Mutating a minibinder against KhpA

The target is the RNA-binding protein KhpA from Actinomycetota, or possibly one domain of it.

Target sequence: MSEEDLASEDSANQQDPAGSGARPVQATAVLEHIARSLVETPDSVRVEVVDGPSHPRLNLYVAQGDMGRIIGKRGRMASAIRIVTRAAAARDGVEIDVEFVD

Starting binder sequence: NEEEKKEKKKLVKKYKEFEKIFEKIFKKIIKNNRDNPRDNDEFKKRLLKKYKKAKKVIKELIEEYAEDEED

Predicted complex (target, then binder):
Amino acid sequence: MSEEDLASEDSANQQDPAGSGARPVQATAVLEHIARSLVETPDSVRVEVVDGPSHPRLNLYVAQGDMGRIIGKRGRMASAIRIVTRAAAARDGVEIDVEFVD
Amino acid sequence: NEEEKKEKKKLVKKYKEFEKIFEKIFKKIIKNNRDNPRDNDEFKKRLLKKYKKAKKVIKELIEEYAEDEED
Repeated sequence: MSEEDLASEDSANQQDPAGSGARPVQATAVLEHIARSLVETPDSVRVEVVDGPSHPRLNLYVAQGDMGRIIGKRGRMASAIRIVTRAAAARDGVEIDVEFVD
Repeated sequence: NEEEKKEKKKLVKKYKEFEKIFEKIFKKIIKNNRDNPRDNDEFKKRLLKKYKKAKKVIKELIEEYAEDEED
């Protein structure tokens, strides 16, 4: 649903995002779901959407000690997570970055 | 040593579950591409290629942990 972000010029307070007209709703949900399945403390998983210079960034926060499970050996798990999350963002109609915040 | 072995087993199990979730999510994304006006054969091809590459990486990672367990 992209209508909520049109507040500035297009009533973004209740409407679609100002940028591409889309917000990364499915990407956020996908990232949360994946992270919760991998960590030991699912209730501490949070995803923050931050506007960036070119496109939004999804910041993933997990409980202390859980980030290693997300990143994986040589960062390979993180790479796979970025790929699927970006694929979901494409369905949202928006390009995104994924950041694993430690 | 027994604690370390137990942790590797638990991690391998979680990665295998993630592989299944990853596959389900990508299948859903690819299926819905046909209903989205911005979807086309080129986009679908690129998405499928990225999926295959990522799936291979996950599989190799799981195998690496399994091999370490043998030693």

All structures and outcomes described here are computed predictions, and none has been measured.

Mutant 1. R38Q replaces a loop arginine of the binder that has no lasting contact with the target. For this variant, predicted affinity stays about level with that of the starting design, which remains the incumbent. The glutamine finds no partner either, so the charge at this position probably matters little to the interface.

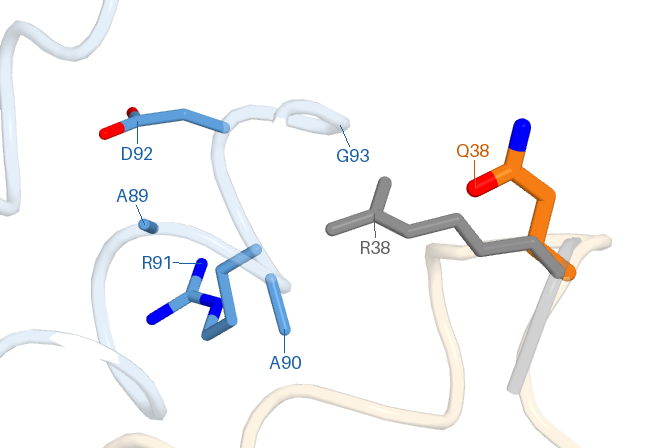
R38Q is shown near target residues A90, R91 and D92, with the old side chain in gray, the new one in orange and the target's residues in blue. In every panel, a dashed line is a polar contact in that particular model; the text counts only contacts that most of the models share.

Mutant 2. N33A and F43E come together. Binder N33, in helix 1, only grazes target R91, while F43, in helix 2, rests on target A90. Predicted affinity improves, and this mutant becomes the incumbent. A33 still grazes R91, and E43 makes only a marginal contact with A90. Elsewhere, binder I21 meets target H33, binder K50 meets target I83, and the salt bridge to target K73 passes from binder D68 to E64, while binder L61 loses touch with K73. Alanine favors a helix, and an acid may suit the neighborhood of R91, but neither mutation can be credited alone.

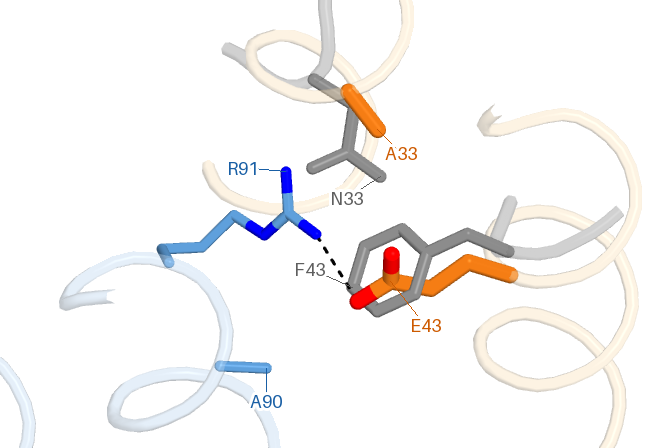
F43E and N33A are shown with target residues A90 and R91.

Mutant 3. K14G, E60R and L61F alter both helices of the binder. K14 lies against target L38 and hydrogen-bonds to the backbone of V39, E60 forms a salt bridge with target R76, and L61 packs against R76 and M77. As far as predicted binding goes, the combination is severely detrimental, and the incumbent stays. No reliable bound arrangement emerges. Each change is a plausible cause: glycine destabilizes helices, arginine puts a positive charge beside R76, and phenylalanine needs more room than leucine.

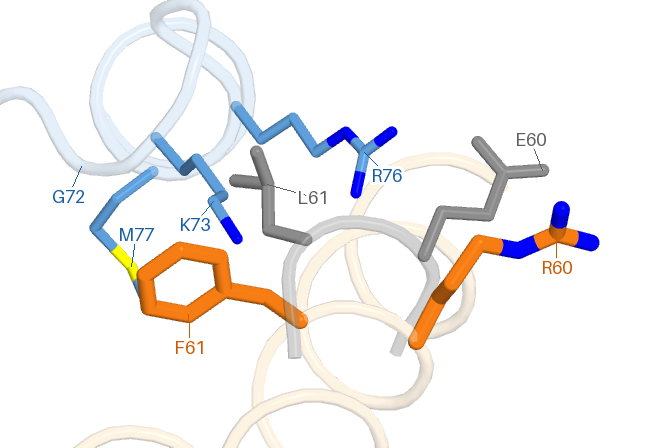
L61F and E60R are shown with target residues G72, K73, R76 and M77.

Mutant 4. K53R exchanges one basic residue for another in binder helix 2, where the lysine makes no persistent target contact. Looking at K53R, the predicted binding verdict is neutral, so the mutation is not kept. The arginine also stays clear of the target. Binder D68 regains its salt bridge with target K73, binder K10 moves away from the like charge of target R69, and binder L47 loosens from target A87. These shifts apparently cancel or count for little.

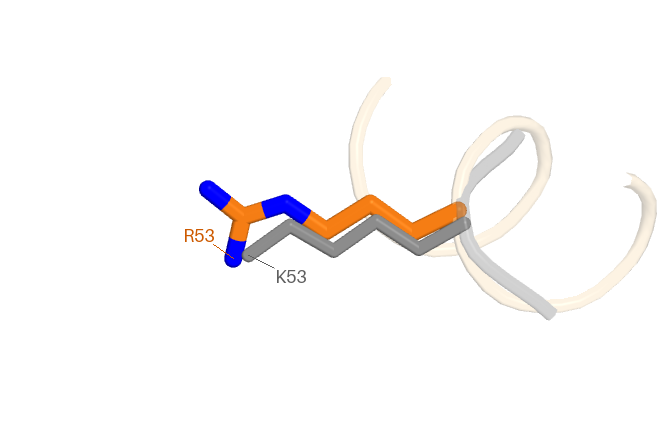
K53R is shown with no target residue close enough to be drawn.

Mutant 5. I29K changes a residue of binder helix 1 that packs against target A87, A88 and R91. In this variant, modelled recognition of the target is far poorer, and the incumbent is retained. The binder can no longer be placed with confidence. Because this is a single mutation, the lesson is fairly direct. The two alanines offer a nonpolar surface with nothing to compensate a charge, and R91 probably repels the lysine.

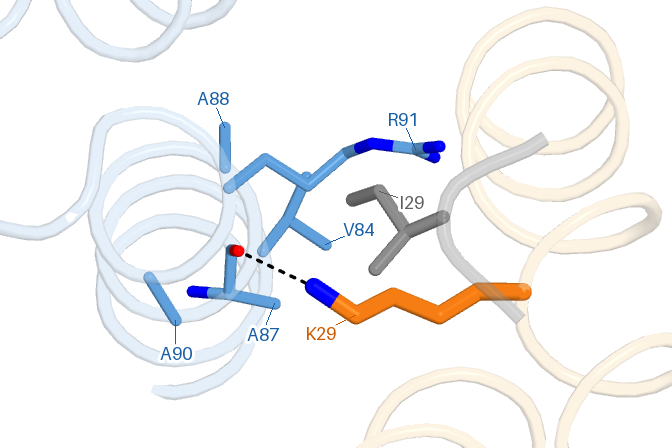
I29K is shown with target residues V84, A87, A88, A90 and R91.

Mutant 6. F18Y and I21Y put two tyrosines into binder helix 1. F18 sits among target I34, L38, M77 and I81, and I21 leans on target H33. When introduced into this binder, the pair greatly impairs predicted binding and is discarded. The complex has no well-defined geometry. A hydroxyl at position 18 may be hard to accommodate among hydrophobic side chains, or the ring at 21 may crowd H33. This mutant cannot distinguish the two explanations.

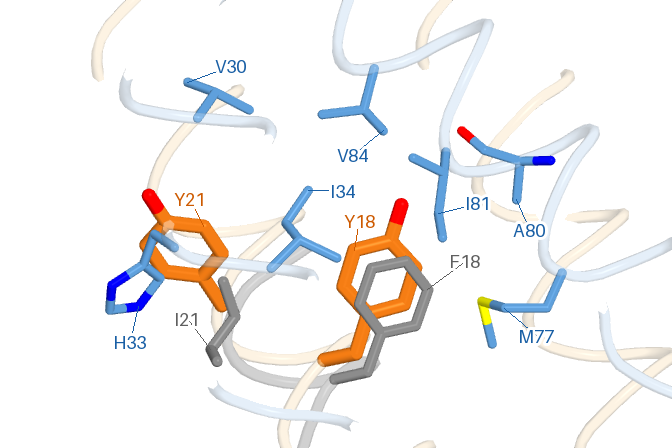
F18Y and I21Y are shown with target residues including H33, I34, M77 and I81.

Mutant 7. I29R is paired with E43D. Binder I29 covers target A87, A88 and R91, whereas E43 just brushes target A90. For this variant, predicted affinity falls far below the incumbent's, and neither mutation is carried forward. No dependable binding mode is found. Shortening the acid at 43 may contribute, but the resemblance to I29K suggests that positive charge at 29 is the main difficulty.

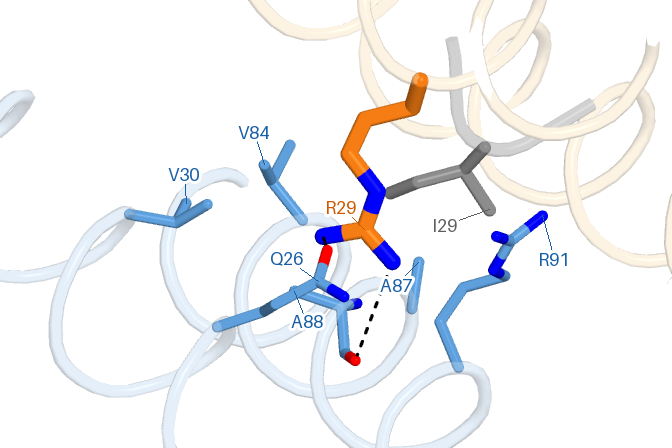
I29R is shown with target residues including V84, A87, A88 and R91.

Mutant 8. K14L and I25V both lie in binder helix 1. K14 contacts target L38 and donates a hydrogen bond to the V39 backbone, and I25 packs against target V30, I34 and V84. Computed affinity worsens sharply, leaving the incumbent in place. The model cannot settle on a complex. A leucine side chain cannot supply the hydrogen bond, and valine, one carbon smaller than isoleucine, may underfill the hydrophobic patch. Either loss could matter.

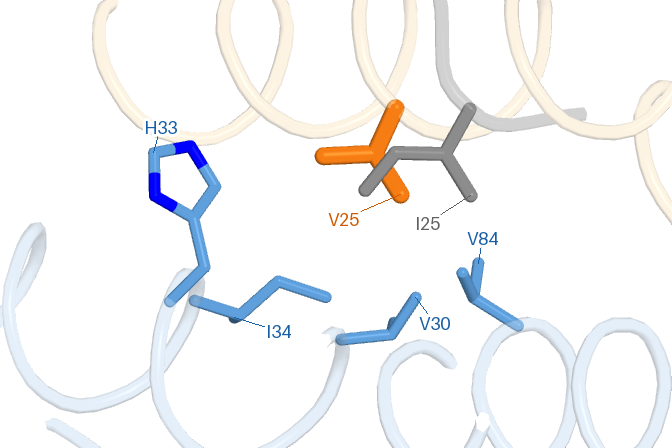
I25V is shown with target residues V30, H33, I34 and V84.

Mutant 9. V57E puts an acid in binder helix 2, where the valine packs against target R76. As far as predicted binding goes, V57E is beneficial, and it joins the incumbent. The glutamate keeps the packing and adds a salt bridge to R76. That is the likely source of the gain, since its methylene groups can lie along the arginine while its carboxylate meets the charged tip. Packing also shifts toward helix 2: binder K53, E60 and L61 gain contact with target I83, R76 and G72, respectively, while binder F18, I21 and I25 lose contact with target I81, H33 and V84.

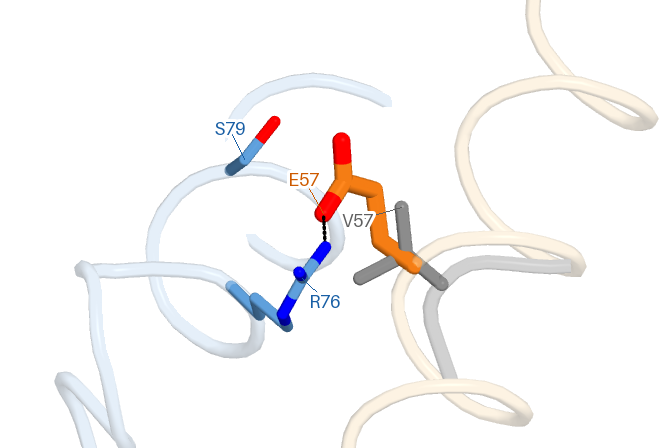
V57E is shown with target residues R76 and S79.

Mutant 10. L47E and E64K both fall in binder helix 2. L47 has only a slight contact with target A87, and E64 forms salt bridges with target R74 and R76. Looking at this pair, the predicted binding verdict is strongly unfavorable, and the incumbent stands. The mutant yields no trustworthy placement on the target. Reversing the charge at 64 would turn attraction to the arginines into repulsion. Losing the leucine might also disturb packing between the binder's own helices.

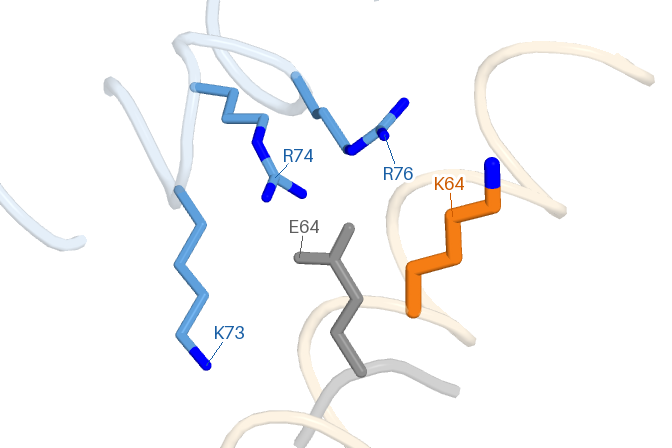
E64K is shown with target residues K73, R74 and R76, with the variant laid onto the earlier design's pose.

Mutant 11. I25L comes with D68S. In the incumbent, binder I25 packs against target V30, and D68, near the end of helix 2, pairs with target K73. In this variant, predicted recognition of the target is much poorer, so both mutations are dropped. L25 actually reaches further, touching I34 and V84 as well as V30. S68 has no stable partner, however, and the contacts that binder K53, E60 and L61 gained in mutant 9 disappear. The lost salt bridge may contribute, but mutant 2 lost it too and improved. The contacts do not fully explain a drop this large.

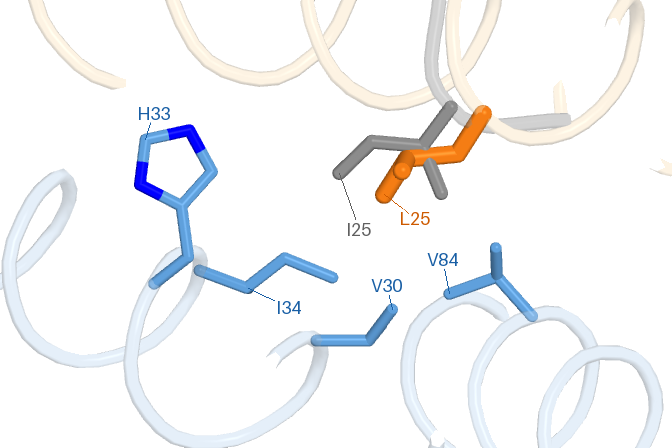
I25L is shown with target residues V30, H33, I34 and V84.

Mutant 12. E43R, E60R and Y65K add three basic residues to binder helix 2. E43 currently has no consistent target contact, E60 packs against target R76 and forms a salt bridge with it, and Y65 lies against target K73. When introduced together, these mutations severely impair modelled binding, and none is kept. The binder's position becomes uncertain. Electrostatic repulsion is a reasonable inference, because positions 60 and 65 both face basic target residues, although the individual effects are unresolved.

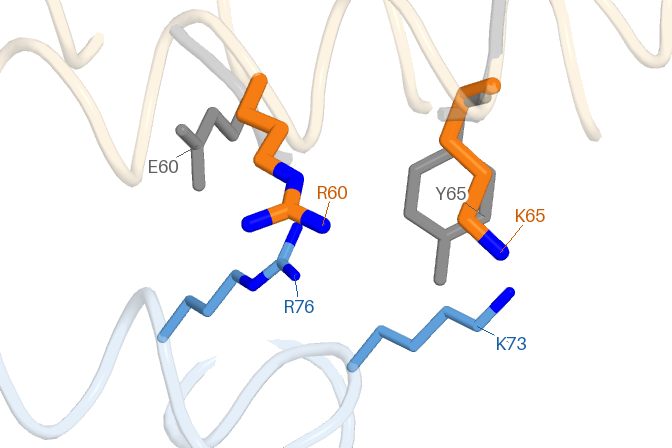
E60R and Y65K are shown with target residues K73 and R76.

Mutant 13. L11F and K14R enlarge two neighbors on binder helix 1. L11 packs against target R69, and K14 hydrogen-bonds to the backbone of target V39. For this variant, expected affinity falls steeply, and the incumbent is unchanged. No convincing complex is obtained. K14R preserves the charge and the ability to donate hydrogen bonds, so crowding by one or both larger side chains is a possible cause. Glycine, leucine and arginine at 14 have all appeared in much weaker predictions, but always alongside other mutations.

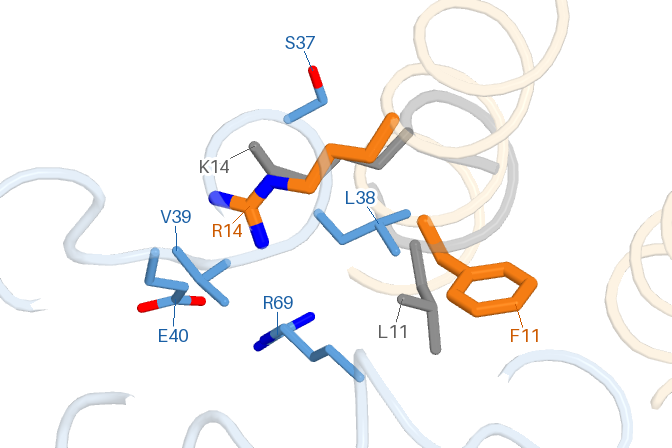
K14R and L11F are shown with target residues S37, L38, V39, E40 and R69.

Mutant 14. K50D and E60L change binder helix 2. K50 packs against target I83, and E60 has both packing and a salt bridge with target R76. Predicted affinity improves, and both mutations enter the incumbent. D50 still touches I83, and L60 still lies against R76. The salt bridge at 60 is gone, as is one between binder K10 and target E40, so the contacts offer no clear reason for the gain. Perhaps E57 and E64 already satisfy the charge of R76, leaving a helix-favoring leucine to cover its aliphatic stem. Removing a positive charge at 50 may also help against this basic surface.

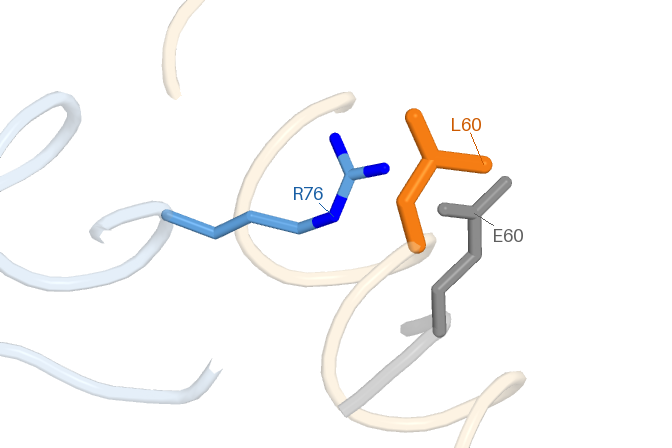
E60L is shown with target residue R76.

Mutant 15. D50F and L61Y introduce aromatic rings into binder helix 2. D50 touches target I83, and L61 fits against target G72, K73, R76 and M77. As far as predicted binding goes, the pair is highly detrimental, and the incumbent holds. Both rings keep the partners of the residues they replace. Elsewhere, binder Y15 loses its hydrogen bond to the backbone of target R69, and binder E57 no longer packs against R76. Binder K14 gains a hydrogen bond to the target V39 backbone but approaches the like charge of R69. The extra bulk may push the binder out of register, which would also fit the presence of L61F in mutant 3.

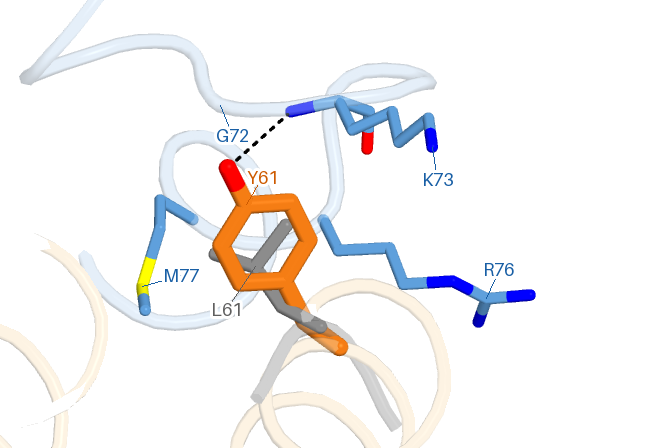
L61Y is shown with target residues G72, K73, R76 and M77.

Mutant 16. Y15K and F18K replace two aromatic residues of binder helix 1. Both pack against target L38 and M77. Y15 also hydrogen-bonds to the backbone of target R69, and F18 also touches target I34. Looking at the double lysine mutant, the computed binding verdict is very unfavorable, and it is set aside. Its docking cannot be resolved with confidence. Burying charges against hydrophobic side chains is probably costly, and the tyrosine's hydrogen bond is removed as well.

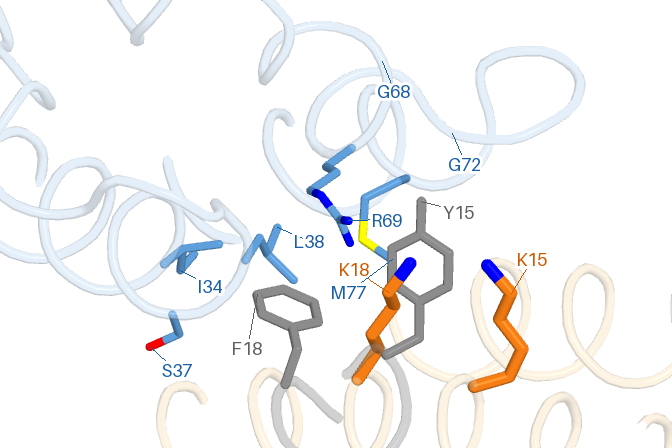
F18K and Y15K are shown with target residues including I34, L38, R69 and M77.

Mutant 17. F18A trims the binder side chain that packs against target I34, L38 and M77 to a methyl group. In this variant, predicted recognition of the target is better, and it becomes the incumbent. A18 touches only L38, but binder F22, one helical turn along, now packs against target I34, M77 and A80. The ring at 18 is therefore dispensable, and removing it seems to let its neighbor settle onto the patch. A preference for a small, nonpolar residue would also fit the results with tyrosine and lysine here.

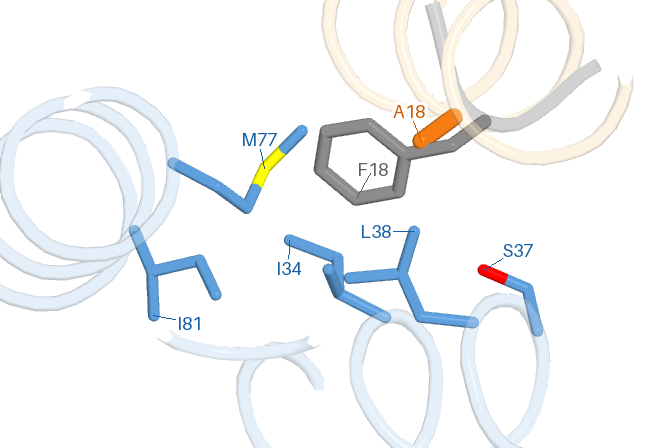
F18A is shown with target residues I34, S37, L38, M77 and I81.

Mutant 18. F22I, I29M and N32A all lie in binder helix 1. F22 packs against target I34, M77, A80, I81 and V84, I29 against target A87, A88 and R91, and N32 only skims R91. When introduced into this binder, the trio improves predicted binding and is carried forward. I22 keeps just I34 and V84, M29 retains the partners of the isoleucine, and A32 still skims R91. Contacts alone do not account for the improvement. Methionine is flexible and, unlike lysine or arginine, uncharged, and alanine favors a helix more than asparagine does. Better fit or helix stability is plausible, but the credit cannot be divided.

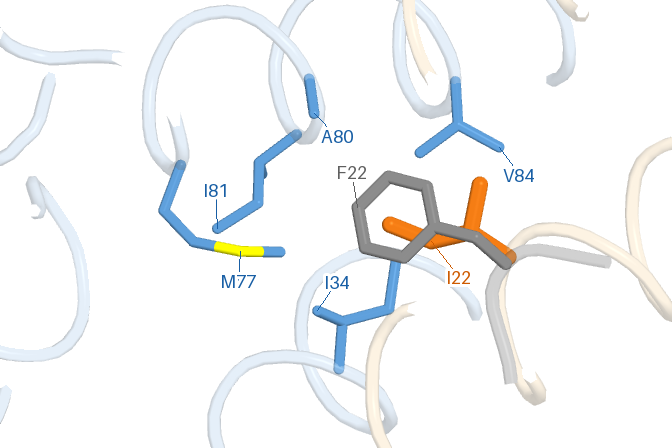
F22I is shown with target residues I34, M77, A80, I81 and V84.

Mutant 19. D35A in binder helix 1 accompanies K52R in helix 2. Neither original residue has a sustained contact with the target. For this variant, predicted affinity stays roughly level, and the incumbent is kept. Neither replacement engages the target, which probably explains the indifference.

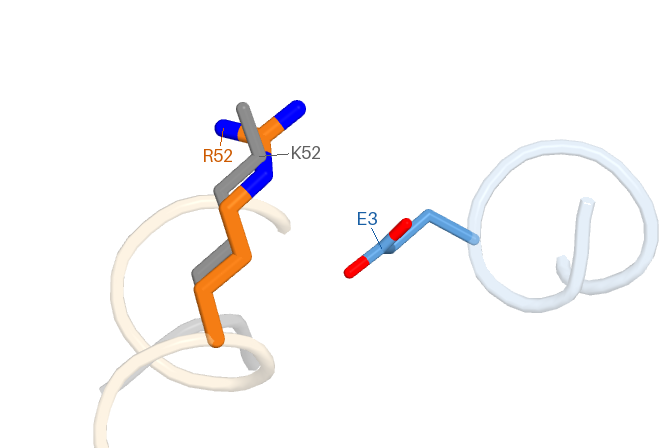
K52R is shown with target residue E3, with the old binder laid onto the new pose.

The best design overall is mutant 18, which carries F18A, F22I, I29M, N32A, N33A, F43E, K50D, V57E and E60L. Its predicted binding is far better than that of the starting design, and its interface is modelled with confidence.

Final binder sequence: NEEEKKEKKKLVKKYKEAEKIIEKIFKKMIKAARDNPRDNDEEKKRLLKDYKKAKKEIKLLIEEYAEDEED

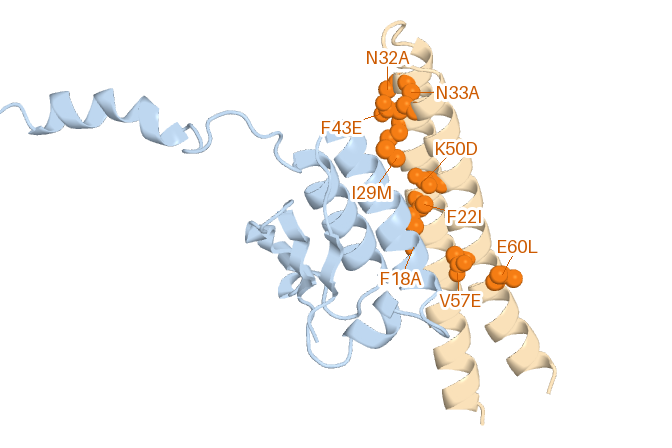
The whole final complex is shown with the target in pale blue, the binder in pale orange and the side chains that differ from the start as orange spheres.

The predictions favor a binder whose first helix covers the target's hydrophobic surface with nonpolar side chains, mostly of moderate size. Binder A18 lies on target L38, I22 and I25 on I34 and V84, and F26 on I83, V84 and A87. Position 29 suits an uncharged, hydrophobic residue such as methionine or isoleucine against target A87, A88 and R91. Binder Y15 combines packing on target L38 and M77 with a hydrogen bond to the R69 backbone, and L11 and K14 beside it are prudent to keep.

Along the second helix, the predictions favor acids facing the target's basic residues, with aliphatic packing between them. Glutamate at binder position 57, paired with target R76, has the clearest support. Binder E64 also pairs with R76, D68 with target K73, and E43 and the loop residue D39 with target R91. Binder A54, I58, L60 and L61 supply the packing on the target helix around R76, M77 and A80, and Y65 rests on K73.

The predictions disfavor positive charge at binder position 29 most directly. On the weaker evidence of combined mutations, they also argue against basic residues at 15, 18, 60, 64 and 65, aromatic rings at 61, and even conservative substitutions at 25. The changes tried at 35, 38, 52 and 53 make little difference. A side chain with more contacts is not necessarily preferable: at 18, the smallest residue tried gives the best predicted binding.